# A nanobody on an archaeal four-helix bundle

The surface this nanobody covers lies where the two ends of its target, an archaeal four-helix bundle protein, come together. It includes the N-terminal residues, the end of the last helix and a little of a middle helix, and it mixes hydrophobic side chains with lysines and glutamines.

Target sequence: MQDFKKLKVWQESRELVKEIYKITEKFPMNEQYGITSQMRRAVTSISANIAEGCGKATQKEFRRFLVIANGSNKEVENFLIISNDLGYVNGVQLGEISQRYEKIGKMLTSLIKKLR

Starting nanobody: EVQLVESGGGLVQPGGSLRLSCAASGFTVSTYIMAWFRQAPGKEREGVSGILSEFGVIYYADSVKGRFTISSDNAKNTVYLQMNSLRPEDTAVYYCAREKGDFSEILDESGYGYWGKGTLVTVSS

Structure prediction before any mutation:
């Protein structure tokens, strides 16, 4: 089993959660059960799946949860691009946040390959 | 050429501490799974601890958890094993190893293809 608090990709995902919650505070109230809710679900799923994978007894199961987390990271990317299209997130905000989810994606992909 | 050179072994009393070093050359330590194995007289070689420092992945055998700490210094391309609260049962030759690729379990020696010559640790009164 892994200590997820020491895992670098979990640490990065923790920061992305904070950034997403902060940026979605300013989204219109009519998105409360729309893109705000969906984005917050997706970003918290990244860190939750990494942590759950760290609790598994085998390397294969750890890897499986990292794959799930990578899918959720892609969902966050999708919602941020859509939020920019809708005018909820400007280009500067998108550029700043994109560095984080891109880093997380690169780390997950590389770690998944190492654990195969 | 991959080379692994262990150092820091010696004679220590029970309850004492030692720090083992594994100086690596020919590759970058941080991007590979690195591990310490040990072999006591008359026993099979067993995994002690492993690290993939690029990602912060660390494993310990149950028998050493809480007493041993694996770490790396990427600037020195070196892996360490800090061994505290040593017991006579920890007496063994300790080997540094690097993973060789697919299908490795971190504490399973079959996933490792590059080995140092080992350093002897003796824990006795």
């Amino acid at each position: 089993m892994q200590d997820f608090k020491k895992l670098k990709v979990w640490q990065e995902s923790r920061e992305l959660v904070k950034e997403i919650y902060k940026i979605t505070e300013k989204f219109p109230m009519n998105e409360q059960y729309g893109i705000t809710s969906q984005m917050r679900r997706a970003v918290t799923s990244i860190s939750a799946n990494i942590a759950e994978g760290c609790g598994k007894a085998t390397q294969k199961e750890f890897r499986r949860f990292l794959v799930i987390a990578n899918g959720s990271n892609k969902e966050v990317e999708n919602f941020l691009i859509i939020s920019n299209d809708l005018g909820y997130v400007n280009g500067v905000q998108l550029g700043e946040i994109s560095q984080r989810y891109e880093k997380i994606g690169k780390m997950l992909t590389s770690l998944i390959k190492k654990l195969r | 050429e991959v080379q692994l050179v262990e150092s820091g072994g010696g004679l220590v009393q029970p309850g004492g501490s030692l720090r083992l070093s594994c100086a690596a050359s020919g590759f970058t330590v941080s991007t590979y799974i690195m591990a310490w194995f040990r072999q006591a007289p008359g026993k099979e070689r067993e995994g002690v601890s492993g690290i993939l420092s690029e990602f912060g992945v660390i494993y310990y055998a149950d028998s050493v958890k809480g007493r041993f700490t694996i770490s790396s210094d990427n600037a020195k391309n070196t892996v360490y094993l800090q061994m505290n609260s040593l017991r006579p049962e920890d007496t063994a030759v300790y080997y540094c190893a690097r993973e060789k690729g697919d299908f490795s379990e971190i504490l399973d020696e079959s996933g490792y293809g590059y080995w140092g010559k080992g350093t002897l640790v003796t824990v006795s009164s």

Nothing here is measured in a lab: the structures are computed, and each outcome reflects how a model rates the predicted interface. Residues are numbered sequentially along each chain, rather than by an antibody scheme.

Most starting contacts come from the binder's second loop, CDR2, which reaches the target's Gln2 and Lys8 and the helix around Leu111. CDR1 and CDR3 meet the target's Lys114, and CDR3 also reaches its Gln59. Each variant is built on and compared with the parent, the best design up to that point, and all substitutions are in the binder.

## Around the target's Lys8 and Lys114

The first variant, carrying serine in place of Phe55 and aspartate in place of Glu99, is predicted to underperform the parent in binding. In the parent, Phe55 lies against the target's Met107, Ser110 and Leu111 and forms a main-chain hydrogen bond with Lys8, while Glu99 makes a salt bridge to Lys114. Serine removes the ring and aspartate shortens the acid's reach. The variant has no reliable modelled pose, and either change could be responsible. The parent stays.

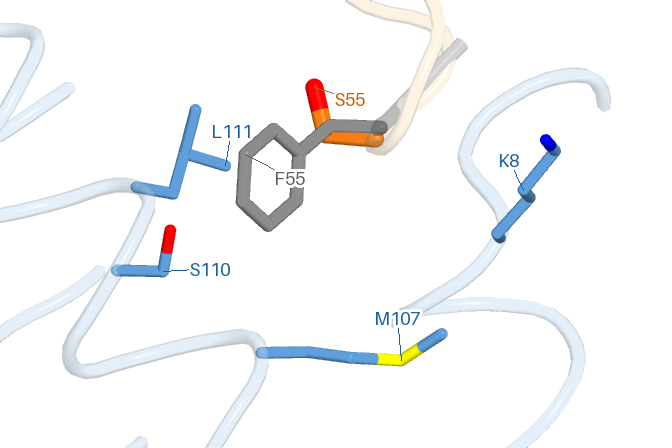
Serine in place of Phe55 near the target's Lys8, Met107, Ser110 and Leu111, with the old side chain gray, the new one orange and target residues blue. The close-ups each come from a single predicted structure, whose polar contacts are dashed; the discussion ignores those that don't recur across predictions.

With serine in place of Thr31 and proline in place of Glu109, predicted affinity hardly moves. Position 31, in CDR1, hydrogen-bonds to the target's Lys114 through the backbone, which serine does just as threonine did. Position 109, in CDR3, has no lasting contact with the target as either residue. Neither substitution is kept.

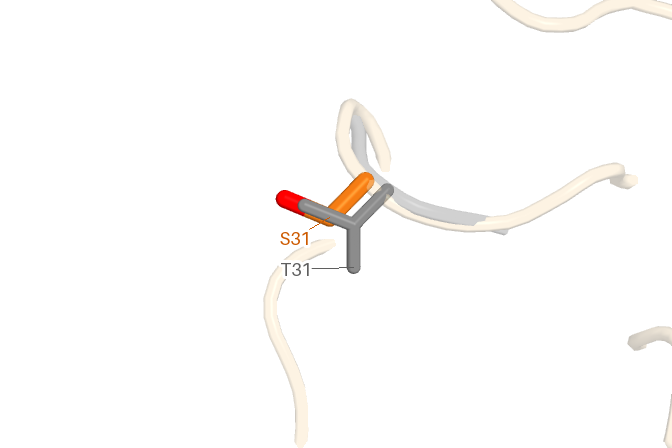
Serine in place of Thr31, with no target residue near enough to be drawn.

## The edges of the footprint

Histidine in place of Tyr59 leaves the nanobody about an equally good binder in the model. The tyrosine, in CDR2, rests on the target's Gln2, whereas the smaller histidine only grazes Met1 and Gln2. The binder's Gly56 gains a backbone hydrogen bond to Gln2, which may offset the looser packing. The parent keeps its tyrosine.

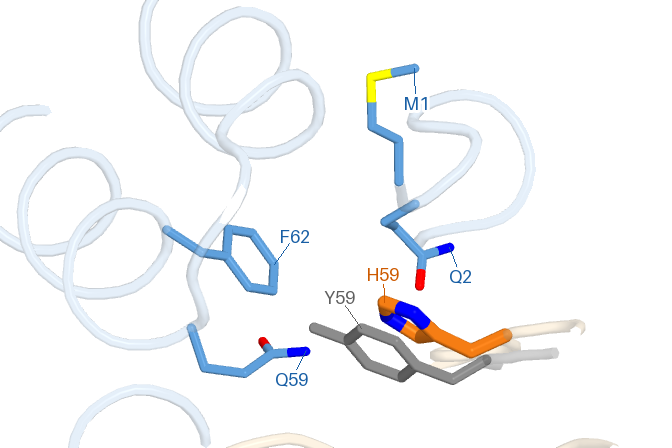
Histidine in place of Tyr59 beside the target's Met1, Gln2, Gln59 and Phe62.

After tyrosine in place of Glu54 and serine in place of Ile106, predicted affinity is reduced. Both original residues are peripheral: Glu54 in CDR2 brushes the target's Lys8, and Ile106 in CDR3 brushes its Gln59. The pair removes a negative charge near a lysine and a hydrophobic side chain from a loop. With no dependable pose for the variant, such light contacts do little to explain the loss, and the pair is dropped.

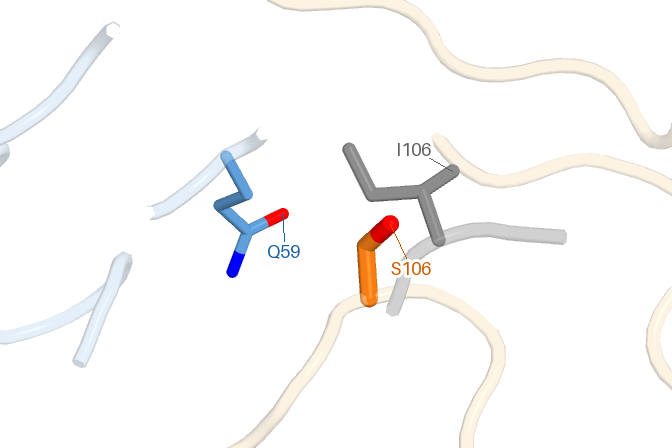
Serine in place of Ile106 next to the target's Gln59.

For arginine in place of Ile33, the call is that predicted binding is down. This CDR1 isoleucine only just reaches the target's Lys114, and the model cannot place the arginine variant with confidence. A long, positively charged side chain beside a lysine plausibly brings repulsion or crowding. Ile33 stays.

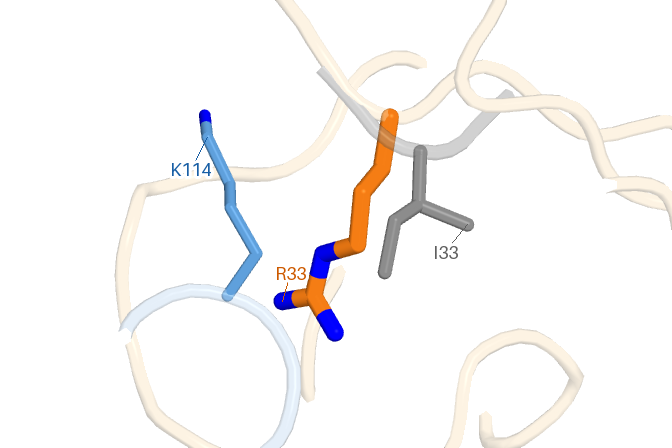
Arginine in place of Ile33 near the target's Lys114.

## CDR2, from the target's N-terminus to its last helix

With glutamine in place of Ile58 and leucine in place of Tyr59, modelled engagement with the target intensifies greatly. Position 58 keeps its backbone hydrogen bond to the target's Gln2, and leucine packs against both Met1 and Gln2, where tyrosine reached only Gln2. Elsewhere, the binder's Glu54 and Gly56 gain backbone hydrogen bonds to Lys8 and Gln2 respectively, and its Glu105 settles against the target's Gln59. The loops seem to sit more snugly overall, though this variant cannot divide the credit between the two substitutions. It becomes the parent.

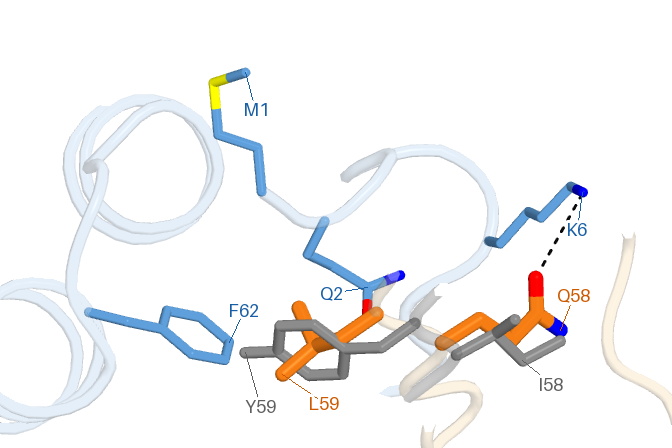
Glutamine in place of Ile58 and leucine in place of Tyr59, with the target's Met1, Gln2, Lys6 and Phe62.

Carrying tryptophan in place of Phe55, the nanobody falls far short of the parent in predicted binding. The phenylalanine fits against the target's Met107, Ser110 and Leu111, but with tryptophan no trustworthy pose emerges. Both are aromatic, so the likely trouble is that the larger double ring does not fit. Phe55 is retained.

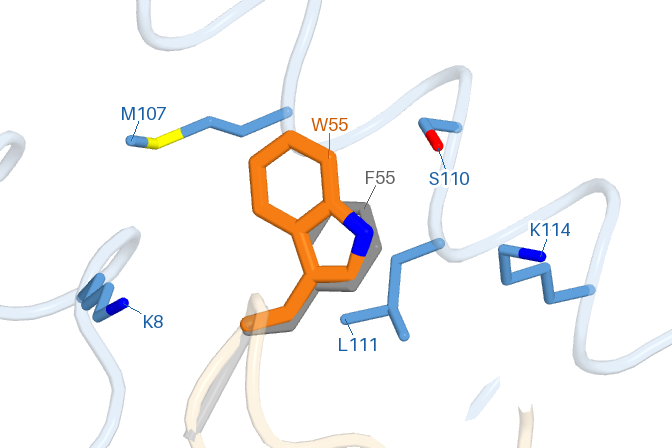
Tryptophan in place of Phe55 among the target's Lys8, Met107, Ser110, Leu111 and Lys114.

With methionine in place of Leu59 and alanine in place of Ser104, computed affinity moves upward. The flexible, unbranched methionine keeps contact with the target's Met1 and trades Gln2 for Phe62, a more hydrophobic partner. In CDR3, alanine retains serine's backbone hydrogen bond to the target's Gln59 and adds a main-chain bond with Lys114, while the binder's Thr31 loses its bond to that lysine. Either substitution could account for the gain, and both pass into the new parent.

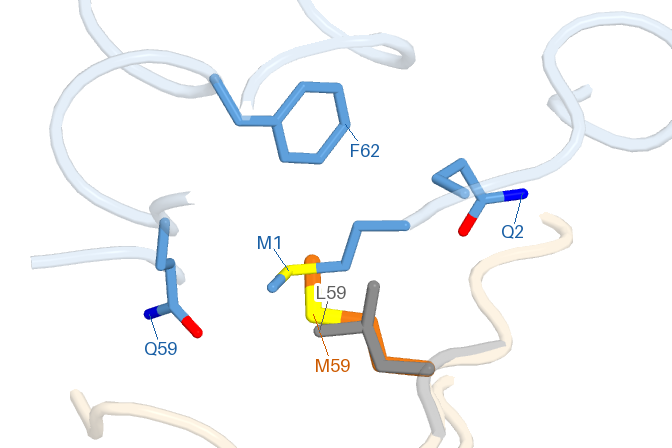
Methionine in place of Leu59 with the target's Met1, Gln2, Gln59 and Phe62.

Isoleucine in place of Gln58, a return to the starting residue, leaves a much weaker binder in the prediction. The backbone bond to the target's Gln2 survives, and the binder's Val57 even picks up Leu7. However, Met59 loses the target's Phe62, Phe103 in CDR3 loses its packing against Arg116, and Ala104 loses its bond with Lys114. Glutamine therefore matters in this parent, perhaps by influencing how the whole nanobody sits, and it stays.

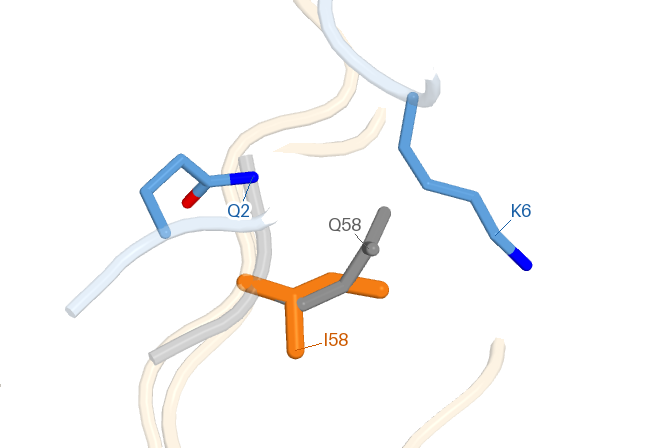
Isoleucine in place of Gln58 beside the target's Gln2 and Lys6.

## The patch around the target's Leu111

After asparagine in place of Phe55 and tyrosine in place of Phe103, predicted affinity is sharply reduced. Asparagine keeps the main-chain bond with the target's Lys8 and touches Leu111, but gives up Met107 and Ser110. Phe103 lies against both Lys114 and Arg116 of the target, whereas tyrosine holds only Arg116. The binder's Gln58 gains a hydrogen bond to Lys6, which apparently cannot make up for thinner packing in two places. The parent is unchanged.

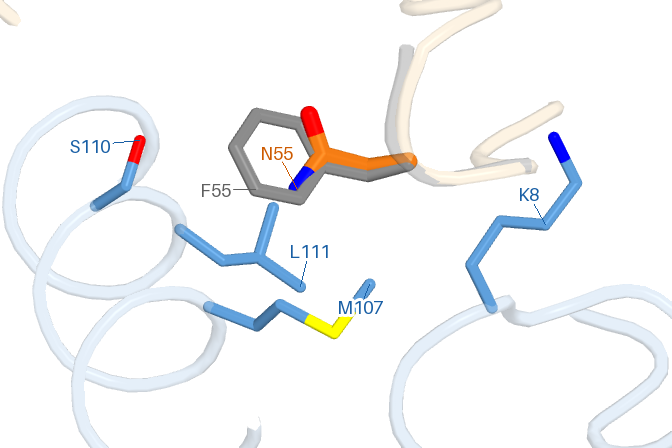
Asparagine in place of Phe55 facing the target's Lys8, Met107, Ser110 and Leu111.

For isoleucine in place of Val57 together with tyrosine in place of Phe103, the model's call is that binding is far down. In the parent, Val57 rests on the target's Leu111, and Phe103 on Lys114 and Arg116. The substitutions add only a carbon and a hydroxyl, yet the model finds no convincing pose to show which is at fault. Both are discarded.

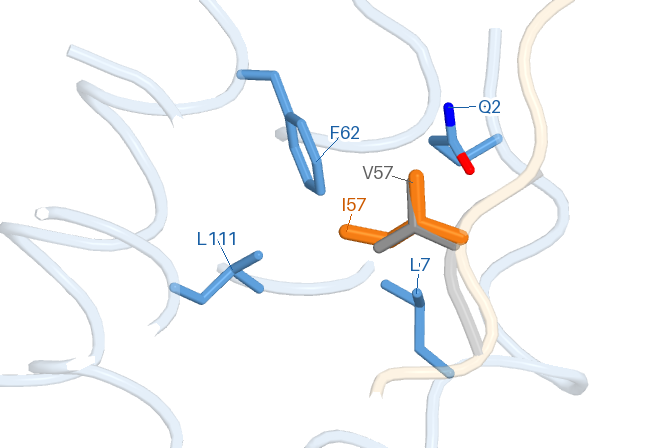
Isoleucine in place of Val57, from the double variant, with the target's Gln2, Leu7, Phe62 and Leu111.

With isoleucine in place of Val57 alone, modelled engagement fades markedly. Isoleucine touches more of the target than valine, adding Gln2 and Leu7 to Leu111, and the binder's Thr31 and Gln58 gain hydrogen bonds to Lys114 and Lys6 respectively. But Ala104 loses its main-chain bond with Lys114, so the extra bulk may nudge the nanobody out of its preferred seat. This substitution is enough for a large predicted loss, which leaves the effect of tyrosine at 103 unresolved. Val57 stays.

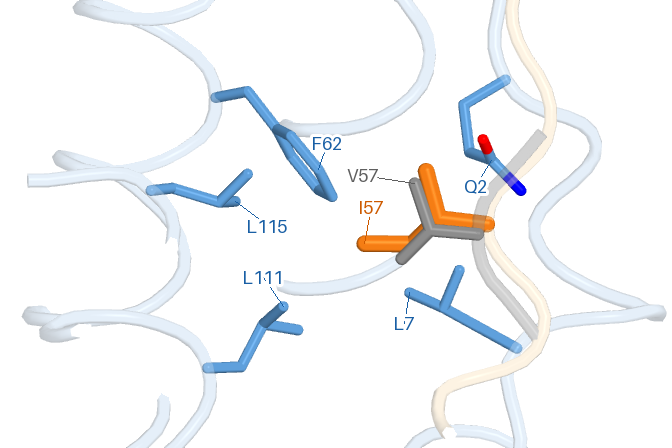
Isoleucine alone in place of Val57, with the target's Gln2, Leu7, Phe62, Leu111 and Leu115.

A variant carrying isoleucine in place of Phe55 is predicted to underperform the parent by a wide margin. Its pose is too uncertain to show what replaces the ring's contacts with the target's Met107, Ser110 and Leu111. Isoleucine is hydrophobic but branched, so together with the tryptophan result this suggests the site needs a flat ring of a particular size. The parent keeps Phe55.

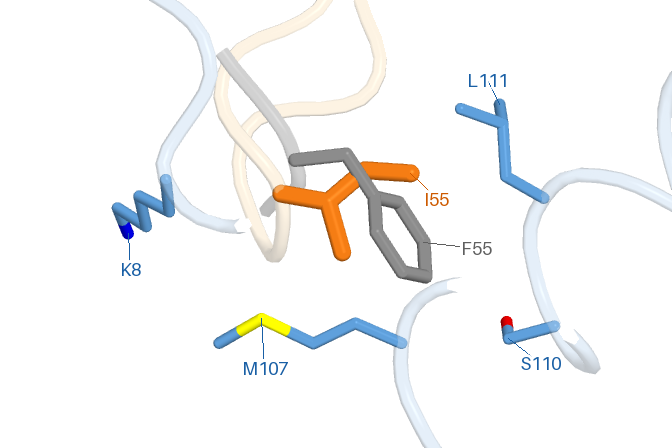
Isoleucine in place of Phe55 near the target's Lys8, Met107, Ser110 and Leu111.

## CDR3 and the target's C-terminus

With proline in place of Glu99, predicted affinity moves strongly upward. The glutamate, at the base of CDR3, packs against the target's Lys114 and forms a salt bridge with it, while proline makes no persistent target contact. The binder's Thr31 regains its backbone bond to Lys114, and Phe55 now packs against that lysine too. Exposed salt bridges often contribute little, since both charges are already well solvated by water. Proline may stiffen the loop or free the lysine to lie against the ring. This variant becomes the parent.

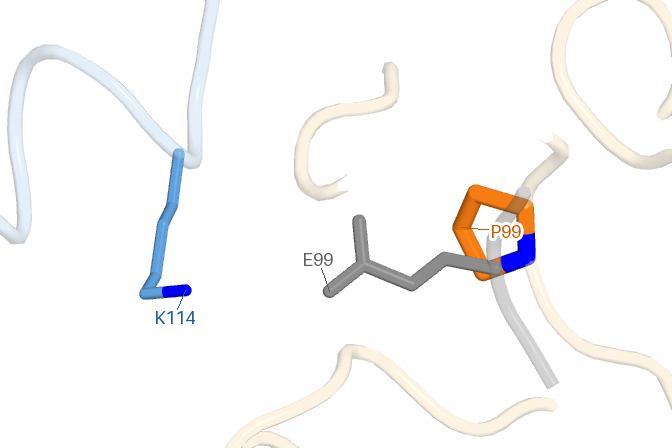
Proline in place of Glu99 near the target's Lys114.

Serine in place of Phe55 with valine in place of Phe103 leaves a far weaker predicted binder. Serine keeps the main-chain bond with the target's Lys8, but of the ring's packing partners only Leu111 remains. Valine merely skims the target's Gln59, Lys114, Leu115 and Arg116, where Phe103 lay against Lys114 and Arg116. The binder's Gly56, Met59 and Ala104 also lose contacts. A new salt bridge from its Glu54 to Lys114 and added packing by Val57 and Ile106 seem unable to replace the two rings, and the parent stands.

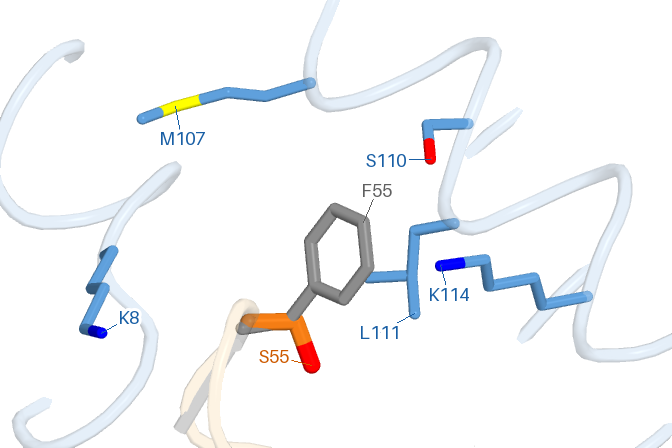
Serine in place of Phe55 with the target's Lys8, Met107, Ser110, Leu111 and Lys114.

## The assembled interface

The best design differs from the start by Gln58, Met59, Pro99 and Ala104. It is predicted to bind far better than the starting nanobody, with a confidently modelled interface.

Final nanobody: EVQLVESGGGLVQPGGSLRLSCAASGFTVSTYIMAWFRQAPGKEREGVSGILSEFGVQMYADSVKGRFTISSDNAKNTVYLQMNSLRPEDTAVYYCARPKGDFAEILDESGYGYWGKGTLVTVSS

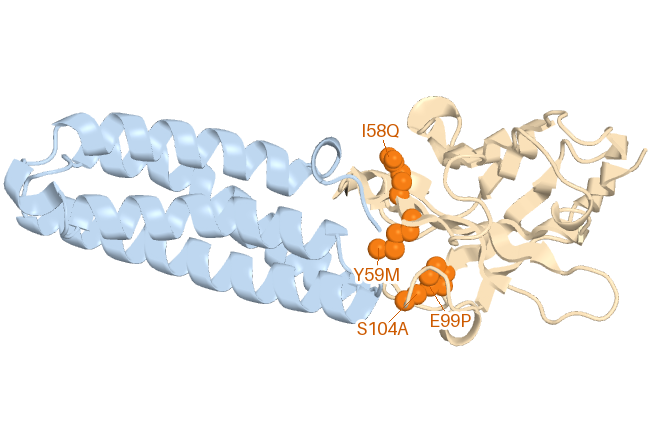
The whole final complex, with the target pale blue, the binder pale orange and the side chains that differ from the start as orange spheres.

## What this target wants

The predictions favor phenylalanine at binder position 55, covering the target's Met107, Ser110, Leu111 and Lys114 while its main chain bonds with Lys8. Nearby, they prefer compact valine at 57 and polar glutamine at 58. Flexible, hydrophobic methionine at 59 suits the target's Met1 and Phe62, although it was introduced only alongside alanine at 104.

In CDR3, the predictions favor proline at 99 over the salt-bridging glutamate. They also support phenylalanine at 103 against the target's Lys114 and Arg116, though it was never changed alone, and small alanine at 104, whose backbone bonds to the target's Gln59 and Lys114.

They argue against a larger ring or a branched chain at 55, and probably a small polar one too, as well as isoleucine at 57 or 58 and arginine at 33. Across this surface, the model rewards closely fitted side chains and a well-seated backbone more than added bulk or charge pairs.